Sequence edits in a nanobody modelled against a YugN-like protein

The target is a YugN-like family protein from Bacillales.

Target sequence: MKFEQFGIENKEMKFGLLETIMAHHRFVREGQWDYERAMYDMKYEKQSTGEVFYLRIPVYAIQGEIEDRQAVVRMLTPLLGKHYYPHGVEYDEEFPPEIVKDCERRLTALLETLEK

Starting nanobody, numbered sequentially along the chain: QVQLVESGGGLVQAGGSLRLSCAASERISSDYALGWFRQAPGKEREFVAAIILVFGLTDYADSVKGRFTISRDNNKNTISLQMNSLKPEDTAVYYCAASRYFLTATSPSGYDHWGQGTQVTVSS

The predicted pose of the binder on its target:
Amino acid sequence: MKFEQFGIENKEMKFGLLETIMAHHRFVREGQWDYERAMYDMKYEKQSTGEVFYLRIPVYAIQGEIEDRQAVVRMLTPLLGKHYYPHGVEYDEEFPPEIVKDCERRLTALLETLEK
Amino acid sequence: QVQLVESGGGLVQAGGSLRLSCAASERISSDYALGWFRQAPGKEREFVAAIILVFGLTDYADSVKGRFTISRDNNKNTISLQMNSLKPEDTAVYYCAASRYFLTATSPSGYDHWGQGTQVTVSS
Repeated sequence: MKFEQFGIENKEMKFGLLETIMAHHRFVREGQWDYERAMYDMKYEKQSTGEVFYLRIPVYAIQGEIEDRQAVVRMLTPLLGKHYYPHGVEYDEEFPPEIVKDCERRLTALLETLEK
Repeated sequence: QVQLVESGGGLVQAGGSLRLSCAASERISSDYALGWFRQAPGKEREFVAAIILVFGLTDYADSVKGRFTISRDNNKNTISLQMNSLKPEDTAVYYCAASRYFLTATSPSGYDHWGQGTQVTVSS
């Protein structure tokens, strides 16, 4: 699922500022070492079924390198995906309505912060 | 465990065209980025082109912009590199690569899976 309606795509800012904003909104930057790319995730896990979902906000460096607080980054369209071990994440799925509503709430709050 | 196999390399005269293909052993998840790199003798492996599957977004090295086109087959197991207006400087082994971190990268270290390579030779 793509969240195109929130106006997050193509927002640009310093990496240091983005890190602070995303941490405040409880997104986590996971695990792969790259100086050109970052991804901010929020994990949804259904304990009863073991199903795992990610609200993902990809960003890439347009100036400088990721990890440099003075780098300039550009945000891509937020995604909701379902994790299929070991295949990967799929985005063209049906999602639980309660998860979609929580994603929309979080993206609304994030956009309000990004527009300050 | 994705395995990648390149094909379509060969000998071509300058100004000619080739189409490279990269076949995956299984359907690649839409959260991957796929790319082409090349390595000339005595040189480091360099970025050529990449595609972010979920967005259909492409990126190209400056040296190939306007001449090369990366695309995905609708079967979703194959990507291609259409190479037009080939120059002797394009002579290299071409590698297909895949990254689970679905944004494109220009560094080889950003890619988790690699093919064996296919030779492209452009004669003057």

All structures and changes in binding described here are computational predictions, not measurements.

Mutant 1. The binder carries Y32->W + S99->A + G110->H. Its Y32 (CDR1) grazes target H87, while S99 and the backbone of G110 (both CDR3) hydrogen-bond to target R37. The predicted effect is negative, and the starting design remains the parent sequence. No reliable pose emerges, so the cost cannot be assigned to any one edit.

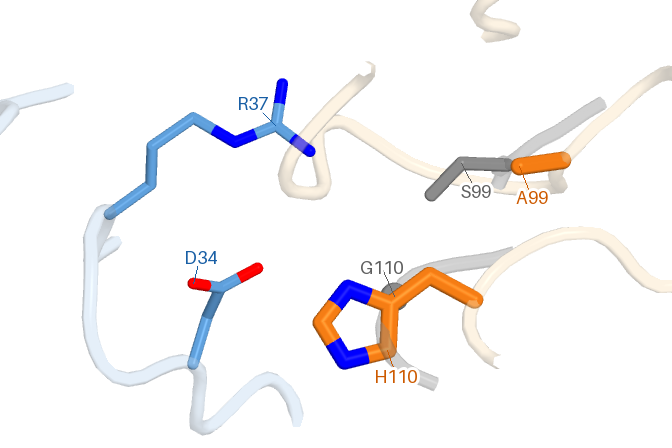
G110->H and S99->A near target D34 and R37, with old side chains gray, new ones orange and target residues blue. Throughout, dashed lines are the polar contacts of just the one model drawn; only those that persist from model to model count as bonds in the text.

Mutant 2. S30->G removes a CDR1 hydroxyl that hydrogen-bonds to target E90. The edit is predicted to be harmless but brings no gain, and is not kept. Glycine only brushes target V89, E90 and Y91, and binder S29 loses its bond to the V89 backbone. Both bonds appear dispensable.

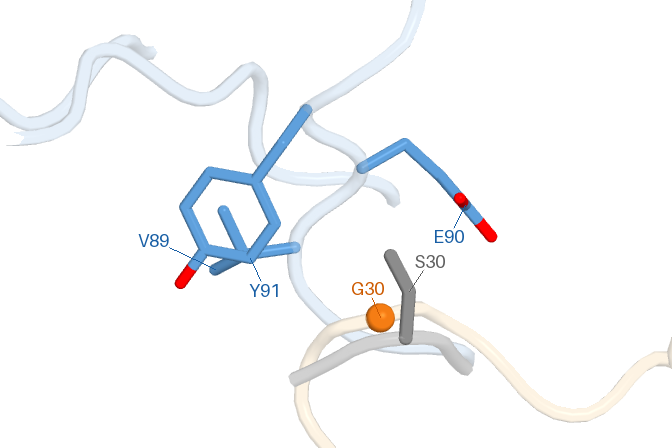
S30->G with target V89, E90 and Y91.

Mutant 3. S29->H replaces a CDR1 serine that rests against target H87 and G88 and hydrogen-bonds to the V89 backbone. Computed binding goes down, and the edit is dropped. The pose is uncertain, but an imidazole ring may be too bulky so close to this target strand.

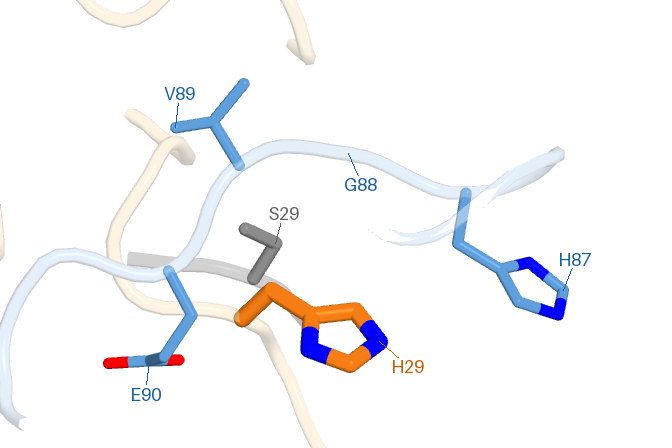
S29->H with target H87, G88, V89 and E90.

Mutant 4. F102->V shrinks a CDR3 side chain lying on target M39, P58 and L79. The mutant scores level with the parent sequence, which is retained. Valine could preserve some hydrophobic contact, but without a dependable pose this is weak evidence that the ring can be spared.

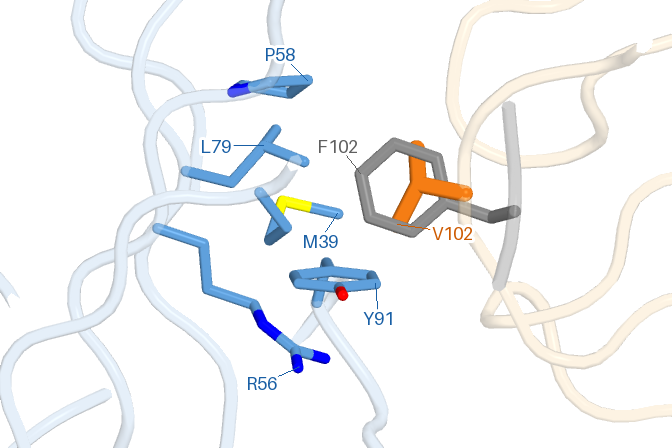
F102->V with target M39, R56, P58, L79 and Y91.

Mutant 5. F55->Y adds a hydroxyl to a CDR2 ring that contacts target K2, P58, L76, T77 and L79. The predicted effect is positive, and this becomes the parent sequence. Tyrosine still lies against P58, L76 and L79 and now hydrogen-bonds to the T77 backbone. Satisfying a polar group at the rim of a hydrophobic patch probably explains the gain, which comes although binder S29 loosens from target H87 and V89.

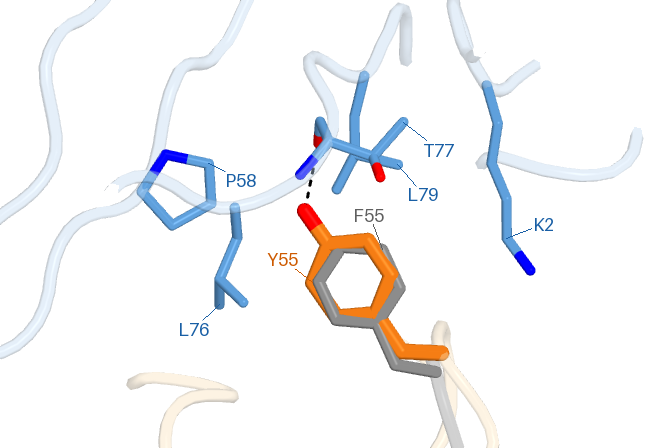
F55->Y with target K2, P58, L76, T77 and L79.

Mutant 6. In S29->D + S107->G, binder S29 starts in light contact with target H87, V89 and E90, and S107 (CDR3) has no lasting partner. Computed binding goes down sharply, and neither edit is kept. The model finds no convincing pose. Aspartate might be repelled by E90, or glycine might make CDR3 too flexible.

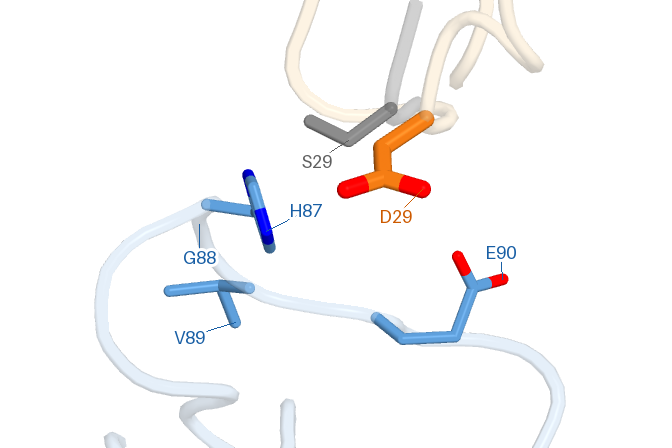
S29->D with target H87, G88, V89 and E90.

Mutant 7. S30->G, now on the Y55 background, again removes the hydrogen bond to target E90. Computed binding holds steady, and the parent sequence stays. Glycine skims target V89, E90 and Y91, while its neighbours may compensate: binder R27 gains a salt bridge to E90, S29 settles on H87, and D31 bonds to the V89 backbone.

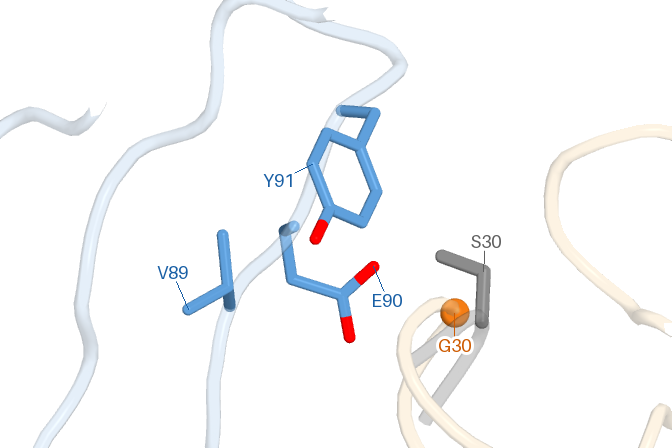
S30->G with target V89, E90 and Y91.

Mutant 8. S99->D puts an acid in place of the CDR3 serine that hydrogen-bonds to target R37. The edit is predicted to be harmful and is discarded. Despite the opposite charges, aspartate forms no stable contact, perhaps because the geometry is unsuitable for an ion pair. In CDR1, S29 and D31 gain bonds to the target V89 backbone, while S30 loses E90.

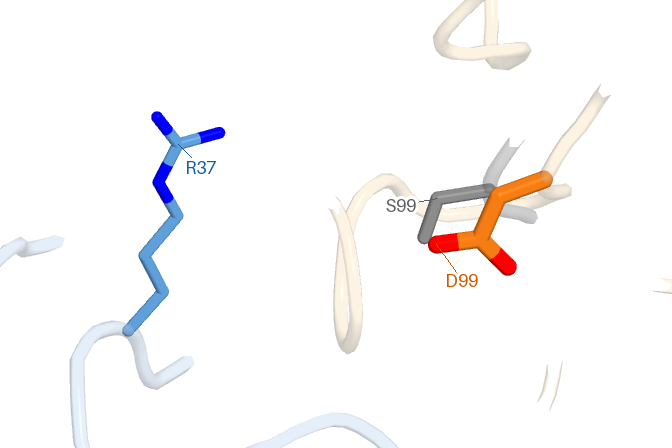
S99->D with target R37.

Mutant 9. S30->G + S107->R alters the binder serine bonded to target E90 and the CDR3 serine that has no steady contact. The mutant scores above the parent sequence and replaces it. R107 forms a salt bridge with target E65, and G30 lightly touches V89, E90 and Y91. Binder S29 gains contact with H87, and D31 bonds to the V89 backbone but loses a salt bridge to R56. Because S30->G alone is neutral on this background, arginine reaching an acidic partner is the likely source of the gain.

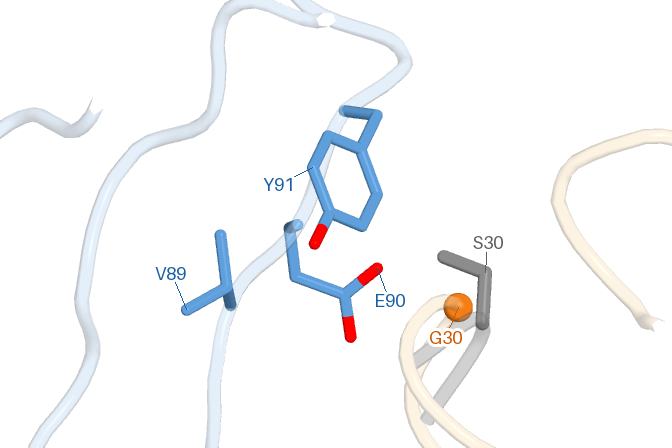
S30->G with target V89, E90 and Y91.

Mutant 10. The edits are D31->T + T104->V + T106->S. Binder D31 bonds to the target V89 backbone and lies against V89 and Y91. In CDR3, T104 grazes target E36 and R37, and T106 bonds to E36 through both backbone and side chain. The predicted effect is strongly negative, so all are dropped. T31 has no steady contact, V104 and S106 only brush R37 and E36 respectively, and binder S99 also loses R37. Weakening the polar anchors of both loops together probably accounts for the fall.

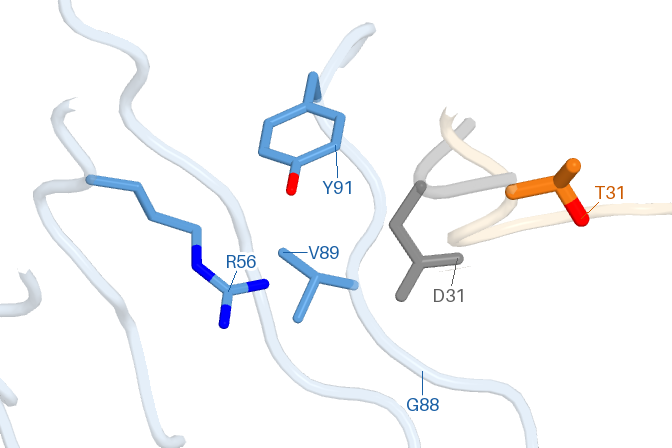
D31->T with target R56, G88, V89 and Y91.

Mutant 11. F102->T + R107->Y replaces the binder ring on target M39, P58 and L79 and the arginine paired with target E65. This mutant scores far below the parent sequence and is set aside. No trustworthy pose is obtained. A polar group on a hydrophobic patch and the loss of a positive charge are both plausible costs.

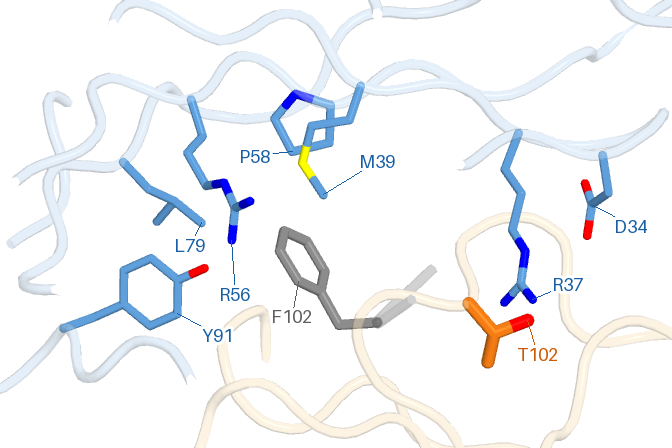
F102->T, overlaid on the parent pose, with target D34, R37, M39, R56, P58, L79 and Y91.

Mutant 12. Y101->G + A105->D + G110->K remodels CDR3. Binder Y101 spreads over target Q32, W33, R37, A38 and M39 with several hydrogen bonds, A105 rests on R37, and the G110 backbone bonds to R37. Computed binding goes up, and all three edits enter the parent sequence. K110 forms a salt bridge with target E36, G101 only grazes R37, and D105 sits near the like charge of E36. Binder S99 and L103 lose their bonds to R37, L103 now contacts target Y60 and L76, and Y55 trades P58 for K2. The new ion pair and repacking may together outweigh the losses, but no edit is isolated.

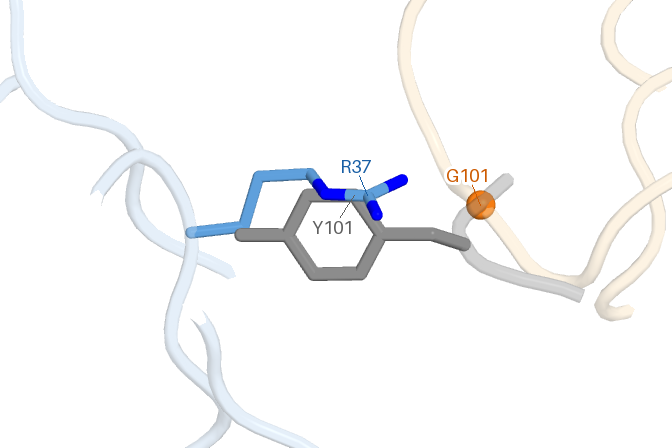
Y101->G with target R37, the previous binder overlaid on the new pose.

Mutant 13. F102->W + L103->Y enlarges adjacent CDR3 residues, the first lying on target M39, P58 and L79 and the second on Y60 and L76. The pair is predicted to be very harmful and is not kept. W102 retains M39 and P58 but exchanges L79 for L76, while Y103 leaves its hydrophobic partners to bond with E36 and lie on R37. The larger rings may not fit the patch together.

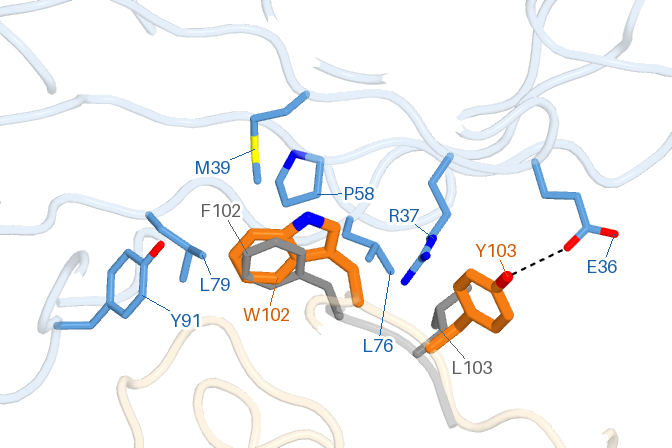
F102->W and L103->Y with target E36, R37, M39, P58, L76, L79 and Y91.

Mutant 14. I52->V trims a CDR2 residue with no persistent target contact. The edit is predicted to be helpful and is carried forward. Valine makes no steady contact either, so the contacts do not explain the gain; an indirect effect on loop shape is possible.

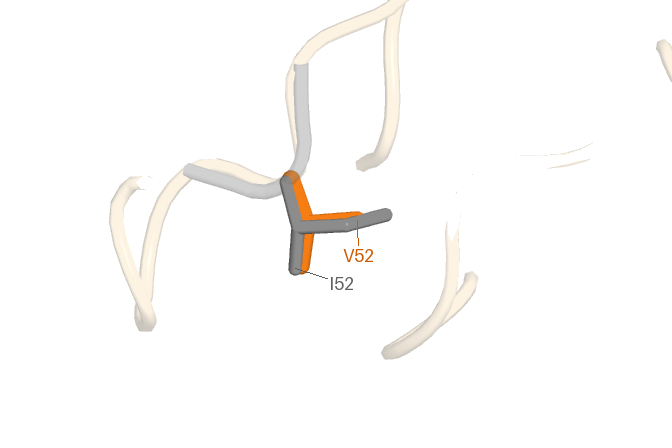
I52->V, with no target residue near enough to show.

Mutant 15. The binder carries D31->W + R107->H. In the current parent sequence, D31 forms a salt bridge with target R56, hydrogen-bonds to Y91 and the V89 backbone, and rests on Y91, while R107 pairs with E36. Computed binding drops steeply, and the edits are rejected. The pose is unresolved, but neither tryptophan nor a mostly neutral histidine would be expected to preserve these ion pairs.

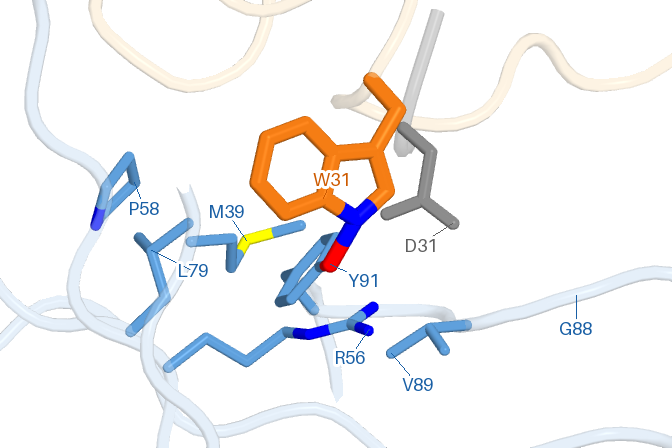
D31->W with target M39, R56, P58, L79, G88, V89 and Y91.

Mutant 16. I28->L exchanges isomers at a CDR1 position that only skims target E90. The predicted effect is neutral, and the parent sequence is unchanged. Leucine brushes target H87 and E90, probably too lightly for its shape to matter.

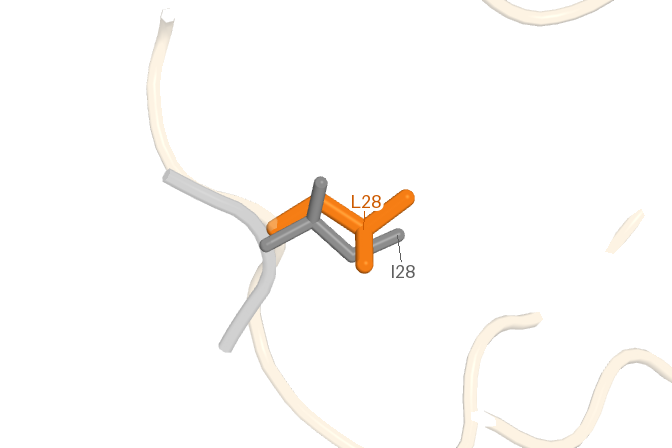
I28->L, with no target residue near enough to show.

Mutant 17. In S29->E + G30->R + L103->K, binder S29 starts against target H87 and G88, G30 shares a backbone-to-backbone hydrogen bond with V89, and L103 lies on Y60 and L76. The mutant scores well below the parent sequence, by a large margin, and is dropped. No reliable pose is found. Long side chains may crowd the CDR1 contact, and lysine would bring charge to a hydrophobic site.

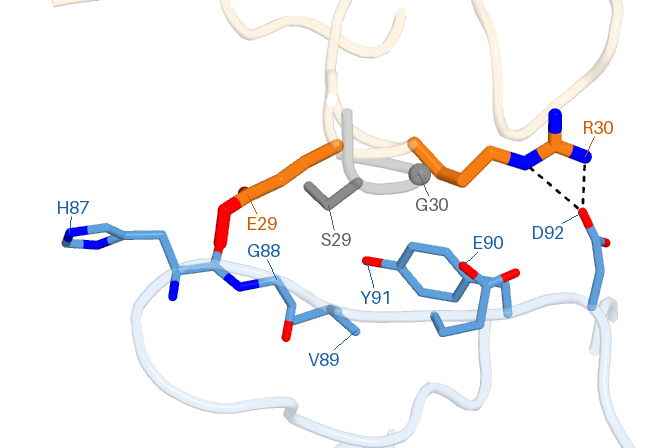
S29->E and G30->R with target H87, G88, V89, E90, Y91 and D92.

The best design is mutant 14, carrying S30->G + I52->V + F55->Y + Y101->G + A105->D + S107->R + G110->K. Its computed binding is far better than that of the starting nanobody, and its interface is modelled with confidence.

Final sequence: QVQLVESGGGLVQAGGSLRLSCAASERISGDYALGWFRQAPGKEREFVAAIVLVYGLTDYADSVKGRFTISRDNNKNTISLQMNSLKPEDTAVYYCAASRGFLTDTRPSKYDHWGQGTQVTVSS

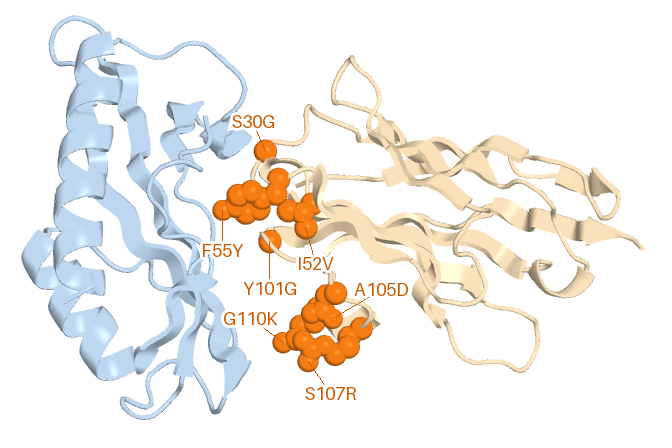
The final complex, with the target pale blue, the binder pale orange and side chains that differ from the start as orange spheres.

The predictions favor a binder that covers the target's hydrophobic patch of M39, P58, Y60, L76 and L79 with nonpolar side chains, here V54, Y55, F102 and L103. Tyrosine suits binder position 55, where it also bonds to the target T77 backbone. Along target H87 to Y91, they favor small residues at binder 29 and 30 and an aspartate at 31 that engages R56, V89 and Y91. Positive charges meet the target's acids: binder R107 and K110 at the D34/E36 loop, R27 at E90 and framework K76 at D92, although the last two are never varied. Valine is preferred to isoleucine at binder 52 for reasons the contacts do not reveal, and D105, close to target E36, is not shown to help by itself.

The predictions disfavor histidine at binder 29 and aspartate at 99. With less certainty, because the edits come in combinations, they also argue against acids at 29, replacing D31 or R107, polar or charged residues at 102 and 103, and enlarging both of those positions together.